Target: thioredoxin peroxidase from Enterobacteriaceae.

Target sequence: MVLVTRQAPDFTAAAVLGNGEIVEKFNFKQHTNGKPTVLFFWPMDFTFVCPSELIAFDKRYEEFQKRGVEVVGVSFDSEFVHNAWRNTPVDQGGIGPVKYAMVADIKREIQKAYGIEHPDEGVALRGSFLIDANAWYATRWLTTCRWP

Starting minibinder: DYLFYMISIILFMILNPDADLDVDGEKVIKDGDNVRVFVYDKNAGRSMVFNFEYDDDDGKYEIRVYRYDDDKGKYLDEDDYYEMIMEYDKDDQ

Here is the predicted structure of the unmutated complex.
């Protein structure tokens, strides 16, 4: 039996790159250039109650990089809001200058294409996708924590 | 498969920042449908074992992470594990 696997949806949107440059036309497929990619989503910038997964991704960025894995983050916020968040100190609710690109899904087309939009709120759910070198839609993580 | 294990370990550390796993020195043991990845935790001074099990019924990987007693060659506590669930998008989902 041959299973038909899905191609990861391509997209073009504004973004702020890891070096701080704002680009108007960030194309996902072009940016990742055939590398496996972790694409992760969060609901909204500047939420003070959110755990800072974005900071944790940044702390581990080099582990992805040395394995040839790109890291790309997405929320519906504009590239200007992403940039402001990157320029806000962590102790004031910011994330600092994270090393991965942050994509502005203003039209919500990316979160819809990946099926990760909250049904009522118009924001992405928290989640990550591993996209392999063939741009295949590999998996979606949902985590539960159970330590004593 | 190897990259998937490594990315899962890195994601575990993102969710569990007290852990500092040596992802360059891991050991993979395959036993049928079960894969165990042994990785040393530099902060704890002991290994963890990532047990990857695919559930055919649900189309999901269940990942259980155990603390490991390297000297005795067994889990520190078989009932004390962290669980990660990976949804596997098979068809039109």
């Amino acid at each position: 039996m041959v299973l038909v696997t899905r191609q990861a949806p391509d997209f073009t949107a504004a973004a702020v790159l890891g070096n701080g440059e704002i680009v108007e036309k960030f194309n996902f497929k072009q940016h990742t250039n055939g590398k496996p990619t972790v694409l992760f989503f969060w609901p909204m910038d500047f939420t003070f109650v959110c755990p800072s997964e974005l900071i944790a991704f940044d702390k581990r960025y080099e582990e992805f990089q040395k394995r040839g894995v790109e890291v790309v983050g997405v929320s519906f916020d504009s590239e200007f809001v992403h940039n402001a968040w990157r320029n806000t100190p962590v102790d004031q609710g910011g994330i600092g200058p994270v090393k991965y690109a942050m994509v502005a899904d203003i039209k919500r087309e990316i979160q819809k294409a990946y099926g990760i939009e909250h049904p009522d709120e118009g924001v992405a759910l928290r989640g990550s996708f591993l996209i392999d070198a063939n741009a295949w839609y590999a998996t979606r993580w949902l985590t539960t924590c159970r330590w004593p | 498969d190897y990259l998937f294990y490594m990315i899962s370990i890195i994601l575990f550390m993102i969710l569990n920042p007290d852990a500092d796993l040596d992802v360059d020195g891991e050991k993979v043991i395959k036993d049928g449908d079960n894969v165990r990845v042994f990785v040393y935790d530099k902060n704890a001074g002991r290994s963890m074992v990532f047990n990857f099990e695919y559930d055919d019924d649900d189309g999901k990987y269940e990942i259980r992470v155990y603390r490991y007693d390297d000297d005795k060659g067994k889990y520190l506590d078989e009932d004390d594990y962290y669980e990660m669930i990976m949804e596997y998008d098979k068809d039109d989902q």

All structures here are models, and every effect on binding is predicted from them rather than measured.

## Round 1

Q: What do p.Ile7Leu, p.Glu83Lys and p.Glu87Lys do to the starting binder?

A: The calculation disfavors them, so the starting design remains the current lead. The binder's helical Ile7 nestles among target Val38, Phe64, Val69 and Trp141, its Glu87 pairs with target Arg140, and its Glu83 is peripheral. Charge reversal beside an arginine could hurt, as could reshaping Ile7, but the variant cannot be placed reliably.

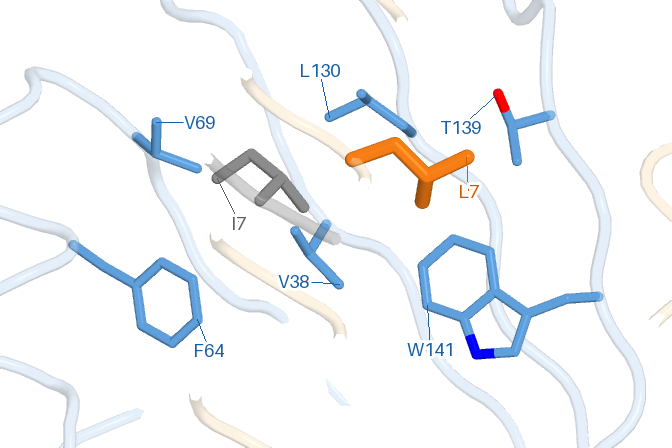
The p.Ile7Leu site, old side chain gray and new orange, with target residues including Val38, Phe64, Val69 and Trp141 in blue. In every panel, a dashed line is a polar contact in that particular model; the text goes by what most predictions agree on, which may be fewer bonds.

## Round 2

Q: How do p.Ala19Val, p.Tyr81Arg and p.Glu83Asp fare?

A: The calculation is about indifferent, and they are not kept. Binder position 19 loses its backbone hydrogen bond to target Arg60, while positions 81 and 83 give up faint contacts. The binder shifts, breaking its Glu87 backbone bond to target Arg140. The contacts do not explain why these losses are tolerated.

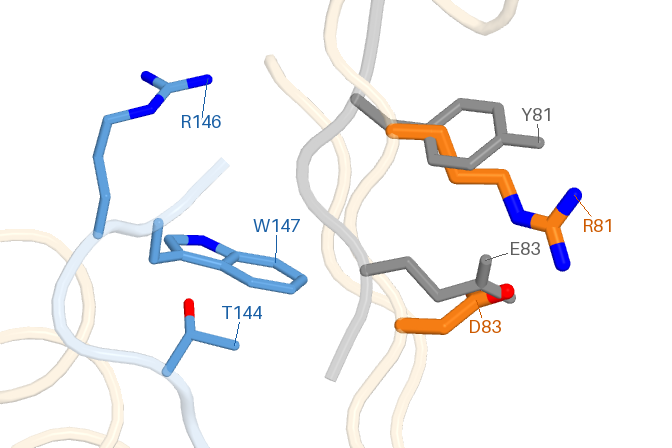
Substitutions p.Glu83Asp and p.Tyr81Arg, with target Thr144, Arg146 and Trp147.

## Round 3

Q: What about p.Met6Glu with p.Tyr88Lys?

A: This pair is favored and becomes the current lead. Where binder Met6 only grazes target Arg67, glutamate lies against it and forms a salt bridge, and binder Ile10 now reaches that arginine too. Binder Lys88 retains little of the tyrosine's contact with target Thr139. The new charge pair is the likelier benefit, though neither substitution is tested alone.

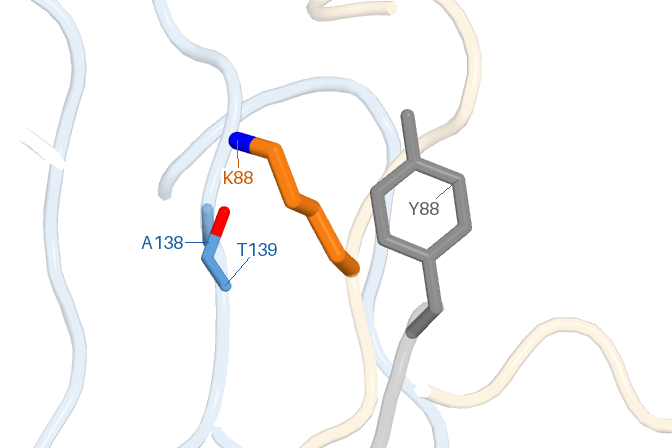
Substitution p.Tyr88Lys, with target Ala138 and Thr139.

## Round 4

Q: Where do p.Met84Lys and p.Asp89Ser take the design?

A: To a variant the calculation disfavors. Both positions lose light contacts, and the binder shifts. Despite some new packing elsewhere, its Ala19 and Asp20 lose their hydrogen bond and salt bridge to target Arg60. Marginal residues may thus help position more substantial contacts.

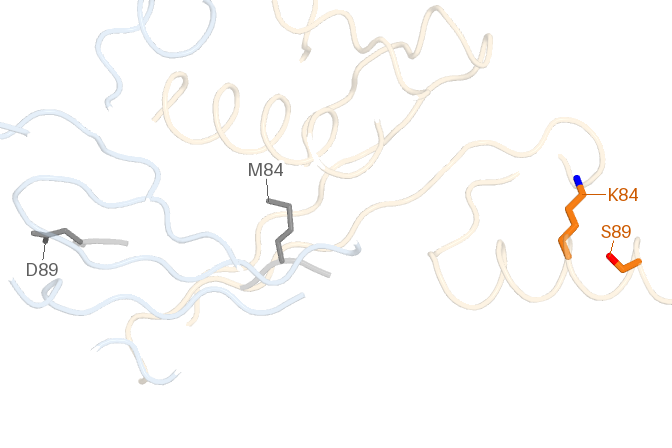
Substitutions p.Asp89Ser and p.Met84Lys, with the old binder overlaid on the new pose and no target residue near enough to draw.

## Round 5

Q: Suppose we combine p.Phe4Leu, p.Met13Tyr and p.Arg67Lys?

A: The combination is strongly disfavored. In the current lead, binder Phe4, Met13 and Arg67 rest against target Trp141, Arg60 and Trp147, respectively. Leucine removes a ring, tyrosine adds a rigid one, and lysine lacks arginine's flat tip, which suits tryptophan. Any could spoil the fit, but no trustworthy model of the complex emerges to show which.

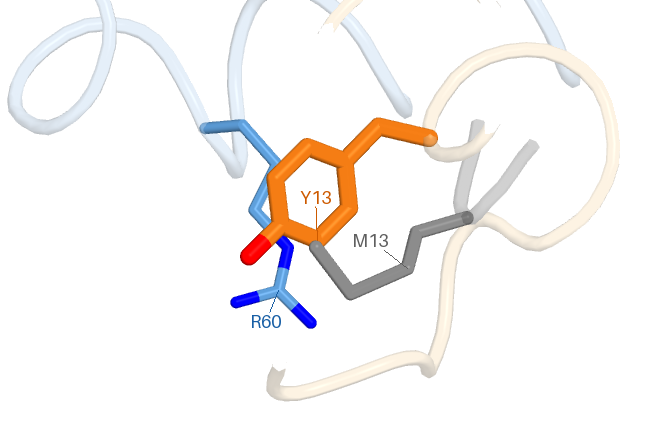
Substitution p.Met13Tyr, with target Arg60.

## Round 6

Q: What follows from p.Leu3Met and p.Ile85Val?

A: The calculation heavily disfavors them. Binder position 3 leaves target Pro36 and Val69, and strand position 85 loses its backbone pairing with target Leu142. The binder slides, taking its Ile7 off target Phe64 and Val69. Both substitutions preserve nonpolar character, suggesting that shape matters at one or both sites.

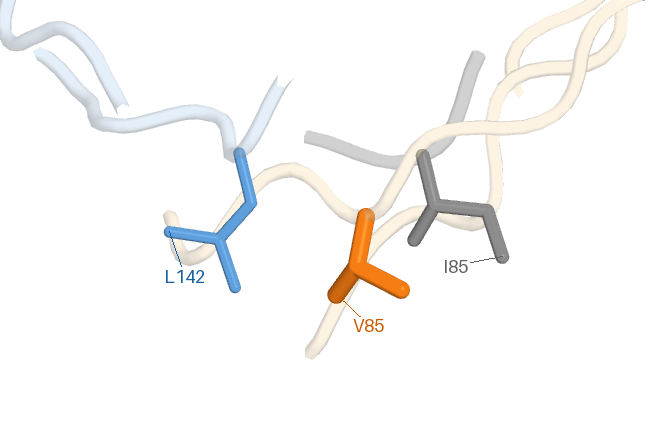
Substitution p.Ile85Val, with target Leu142.

## Round 7

Q: How does the binder respond to p.Phe12Ile, p.Leu15Tyr and p.Asp89Lys?

A: This variant is strongly disfavored. Of the original binder residues, only Phe12 has a substantial contact, with target Trp147. Losing that aromatic pairing is a plausible cost, although tyrosine's bulk or the reversed charge could contribute. The new arrangement is too uncertain to tell.

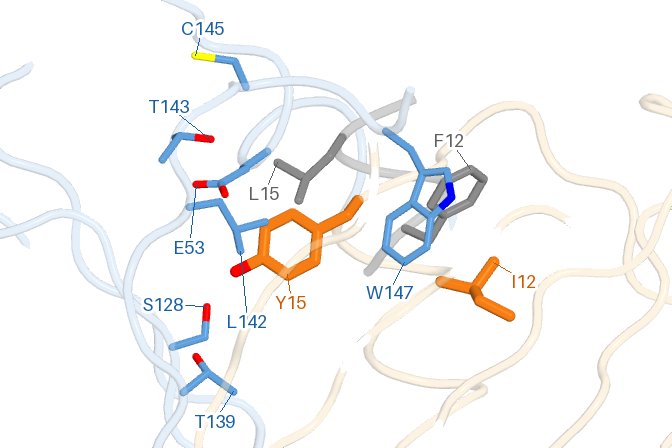
Substitutions p.Leu15Tyr and p.Phe12Ile, with target residues including Glu53, Thr143 and Trp147.

## Round 8

Q: What would you expect from p.Met48Glu and p.Tyr82Gln?

A: They are neither clearly favored nor disfavored, and the current lead stays. Binder Tyr82 lies along target Cys145, Arg146 and Trp147, and binder Met48 brushes that tryptophan. Neither replacement holds a contact, so this packing may contribute less than its extent suggests.

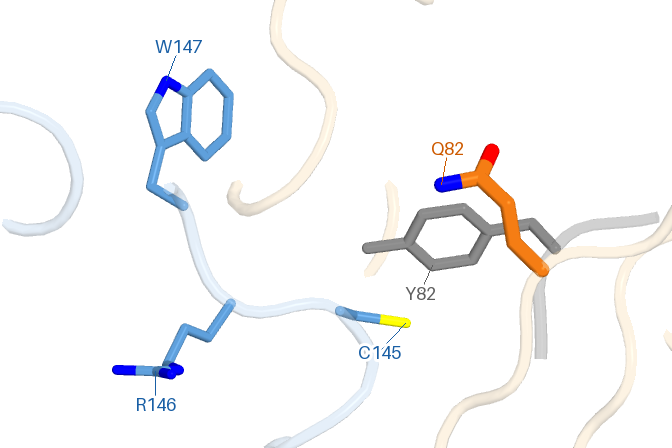
Substitution p.Tyr82Gln, with target Cys145, Arg146 and Trp147.

## Round 9

Q: And p.Asp24Phe together with p.Glu83Arg?

A: The calculation disfavors these by a wide margin. The binder's loop residue Asp24 bridges target Lys66 and Arg67, whose charges phenylalanine cannot complement. The binder docks differently, with its Arg83 backbone bonding to target Leu142. Losing the acidic anchor may drive that rearrangement, though the accompanying charge reversal could too.

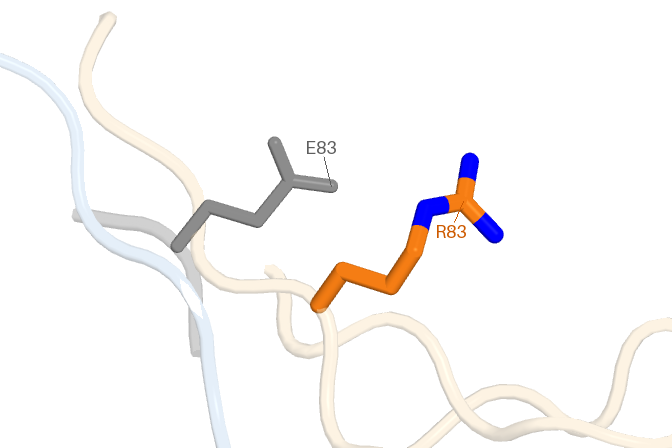
Substitution p.Glu83Arg, with the old binder overlaid on the new pose and no target residue within drawing range.

## Round 10

Q: What happens with p.Ile10Lys and p.Leu11Val?

A: They are sharply disfavored. Binder Ile10 sits against target Glu63, Phe64 and Arg67, and binder Leu11 against target Phe57 and Trp141. Lysine would bring positive charge near an arginine, while the shorter valine might fall short of the aromatic rings. Both ideas are inferences, since the variant has no dependable placement.

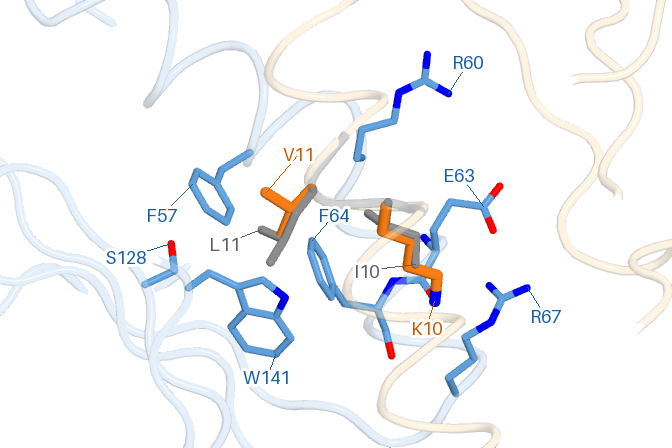
Substitutions p.Ile10Lys and p.Leu11Val overlaid on the earlier pose, with target residues including Phe57, Phe64, Arg67 and Trp141.

## Round 11

Q: How do p.Ile10Tyr, p.Ile14Val and p.Ala44Glu compare with the current lead?

A: The calculation strongly disfavors the trio. Binder Tyr10 adds hydrogen bonds to target Glu63 and Arg67, but the smaller Val14 loses target Arg60 and Phe64 while gaining Glu53. Binder Leu3 also leaves target Val69, and binder position 44 stays off the interface. Perhaps the added hydrogen bonds cannot repay the lost nonpolar packing.

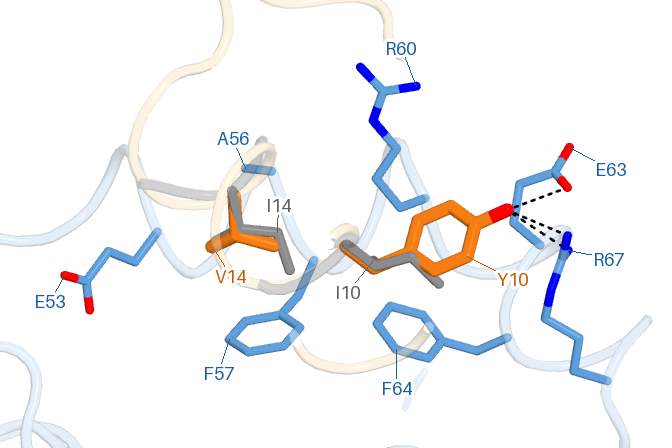
Substitutions p.Ile10Tyr and p.Ile14Val, with target residues including Phe57, Arg60, Glu63, Phe64 and Arg67.

## Round 12

Q: What is the effect of p.Leu15Lys with p.Asp91Glu?

A: Favored by the calculation, both enter the current lead. Binder Leu15 has no lasting partner, whereas lysine forms a salt bridge with target Glu53. Binder position 91 remains marginal, and Ile14 loses contact with target Arg60. Pairing an idle position with a nearby charge probably explains the gain, though it is not isolated.

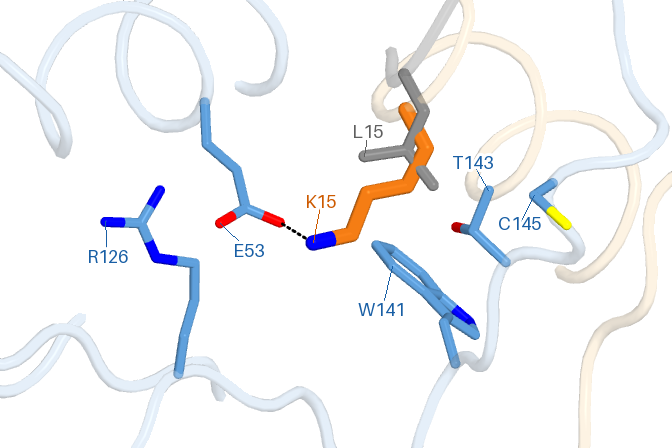
Substitution p.Leu15Lys, with target residues including Glu53, Arg126 and Trp141.

## Round 13

Q: What if we introduce p.Glu6Met and p.Tyr82Phe?

A: The result is heavily disfavored. Binder Met6 still lies against target Arg67 but cannot form the salt bridge. Binder Phe82 keeps target Trp147 and adds Thr143 and Cys145. Together with round 3, this points to the charge at position 6, although a cost from removing tyrosine's hydroxyl cannot be excluded.

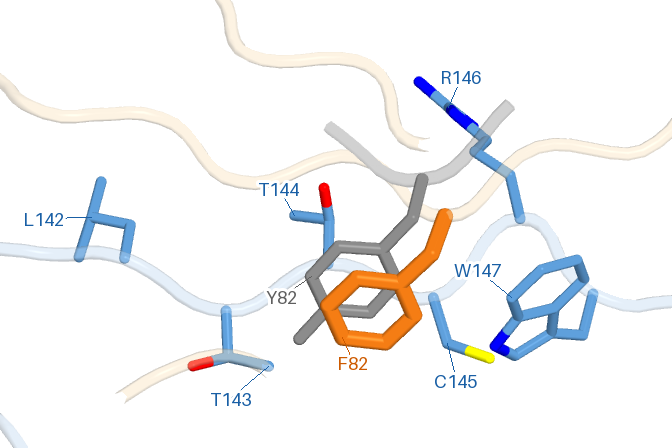
Substitution p.Tyr82Phe, with target residues Leu142 through Trp147.

## Round 14

Q: How do p.Ile10Leu, p.Gly59Met and p.Glu91Asp turn out?

A: The calculation favors them, and all three carry forward. Binder Leu10 keeps target Glu63 and Phe64 but releases Arg60 and Arg67, while binder Ile14 trades target Phe64 for Glu53 and Arg60. The restored Asp91 makes a backbone hydrogen bond with target Arg6, and binder Met59 has no stable target partner. Helix repacking or the new bond could be responsible.

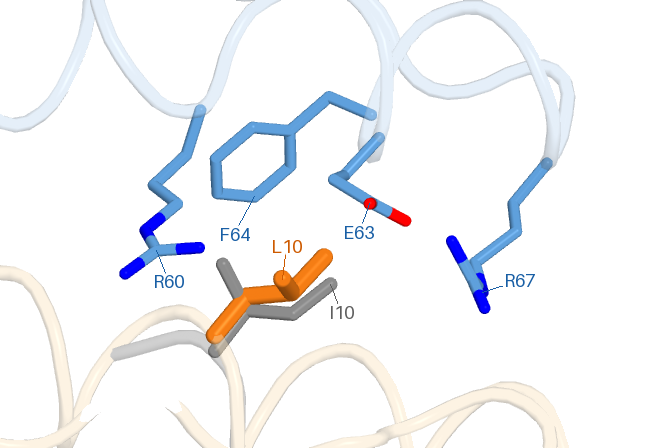
Substitution p.Ile10Leu, with target Arg60, Glu63, Phe64 and Arg67.

## Round 15

Q: What do you predict for p.Phe4His and p.Arg67Gln?

A: They are strongly disfavored. Binder Phe4 contacts target Leu130, but the more polar histidine ends up by target Ser52, Glu53 and Ala56 in a different docking arrangement, hydrogen bonding to the serine. Binder position 67 loses target Trp147. As in round 5, these positions change together, so either may be the sensitive one.

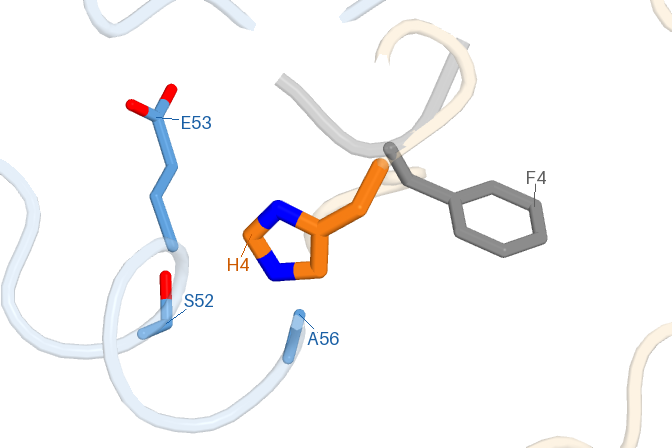
Substitution p.Phe4His, with the old binder overlaid on the new pose beside target Ser52, Glu53 and Ala56.

## Round 16

Q: How about p.Asp24Gln and p.Val65Ala?

A: The calculation disfavors this pair. Neutralizing binder Asp24 removes a possible repulsion from target Glu63, but also the salt bridges to target Lys66 and Arg67. Binder positions 65 and 67 both lose touch with target Trp147. Echoing round 9, the bridges appear worth keeping, even against some added helix packing.

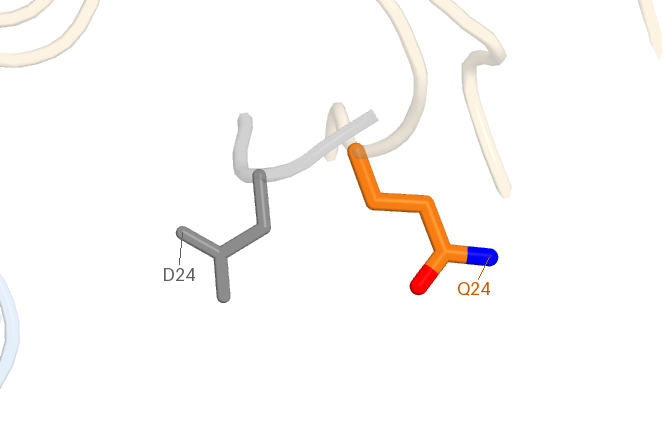
Substitution p.Asp24Gln, with the old binder overlaid on the new pose and no target residue close enough to show.

## Round 17

Q: What comes of p.Ile14Gln, p.Met48Val and p.Asp91Gln?

A: The set is disfavored by a large margin. Binder Ile14 fits among target Glu53, Ala56, Phe57 and Arg60, where a polar amide might be costly to bury. Binder Met48 and Asp91 also have contacts at stake, with target Trp147 and Arg6. Without a credible model of the variant complex, the cause stays open.

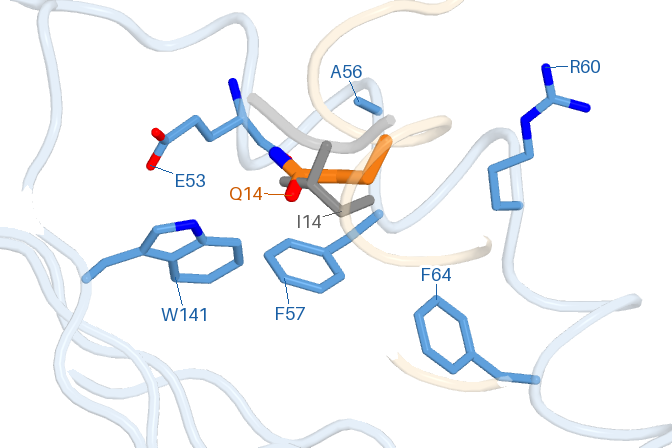
Substitution p.Ile14Gln, with target residues including Glu53, Ala56, Phe57 and Arg60.

## What the target wants

The best design comes from round 14 and is strongly favored over the start by the calculation. It carries p.Met6Glu, p.Ile10Leu, p.Leu15Lys, p.Gly59Met and p.Tyr88Lys.

Final sequence: DYLFYEISILLFMIKNPDADLDVDGEKVIKDGDNVRVFVYDKNAGRSMVFNFEYDDDDMKYEIRVYRYDDDKGKYLDEDDYYEMIMEKDKDDQ

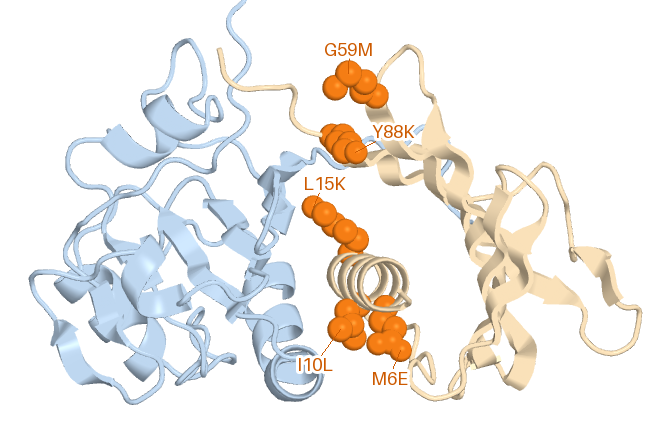
The final complex, target pale blue and binder pale orange, with side chains that differ from the start as orange spheres.

The predictions favor a nonpolar helix face, with binder Phe4, Ile7, Leu10, Leu11 and Ile14 covering the target surface around Phe57, Phe64, Leu130 and Trp141. Around it they favor complementary charges: binder Glu6 for target Arg67, Lys15 for target Glu53, Asp20 for target Arg60, and Asp24 for target Lys66 and Arg67. The favored models also keep binder Phe12 and Arg67 against target Trp147, and binder Ile85 beside target Leu142, while binder Tyr82 seems more negotiable.

Because substitutions come in groups, single-position lessons remain inferences. With that caution, the predictions argue against removing the acids at binder positions 6 and 24, shrinking the nonpolar helix side chains or making them polar, and trading their close fit for extra hydrogen bonds.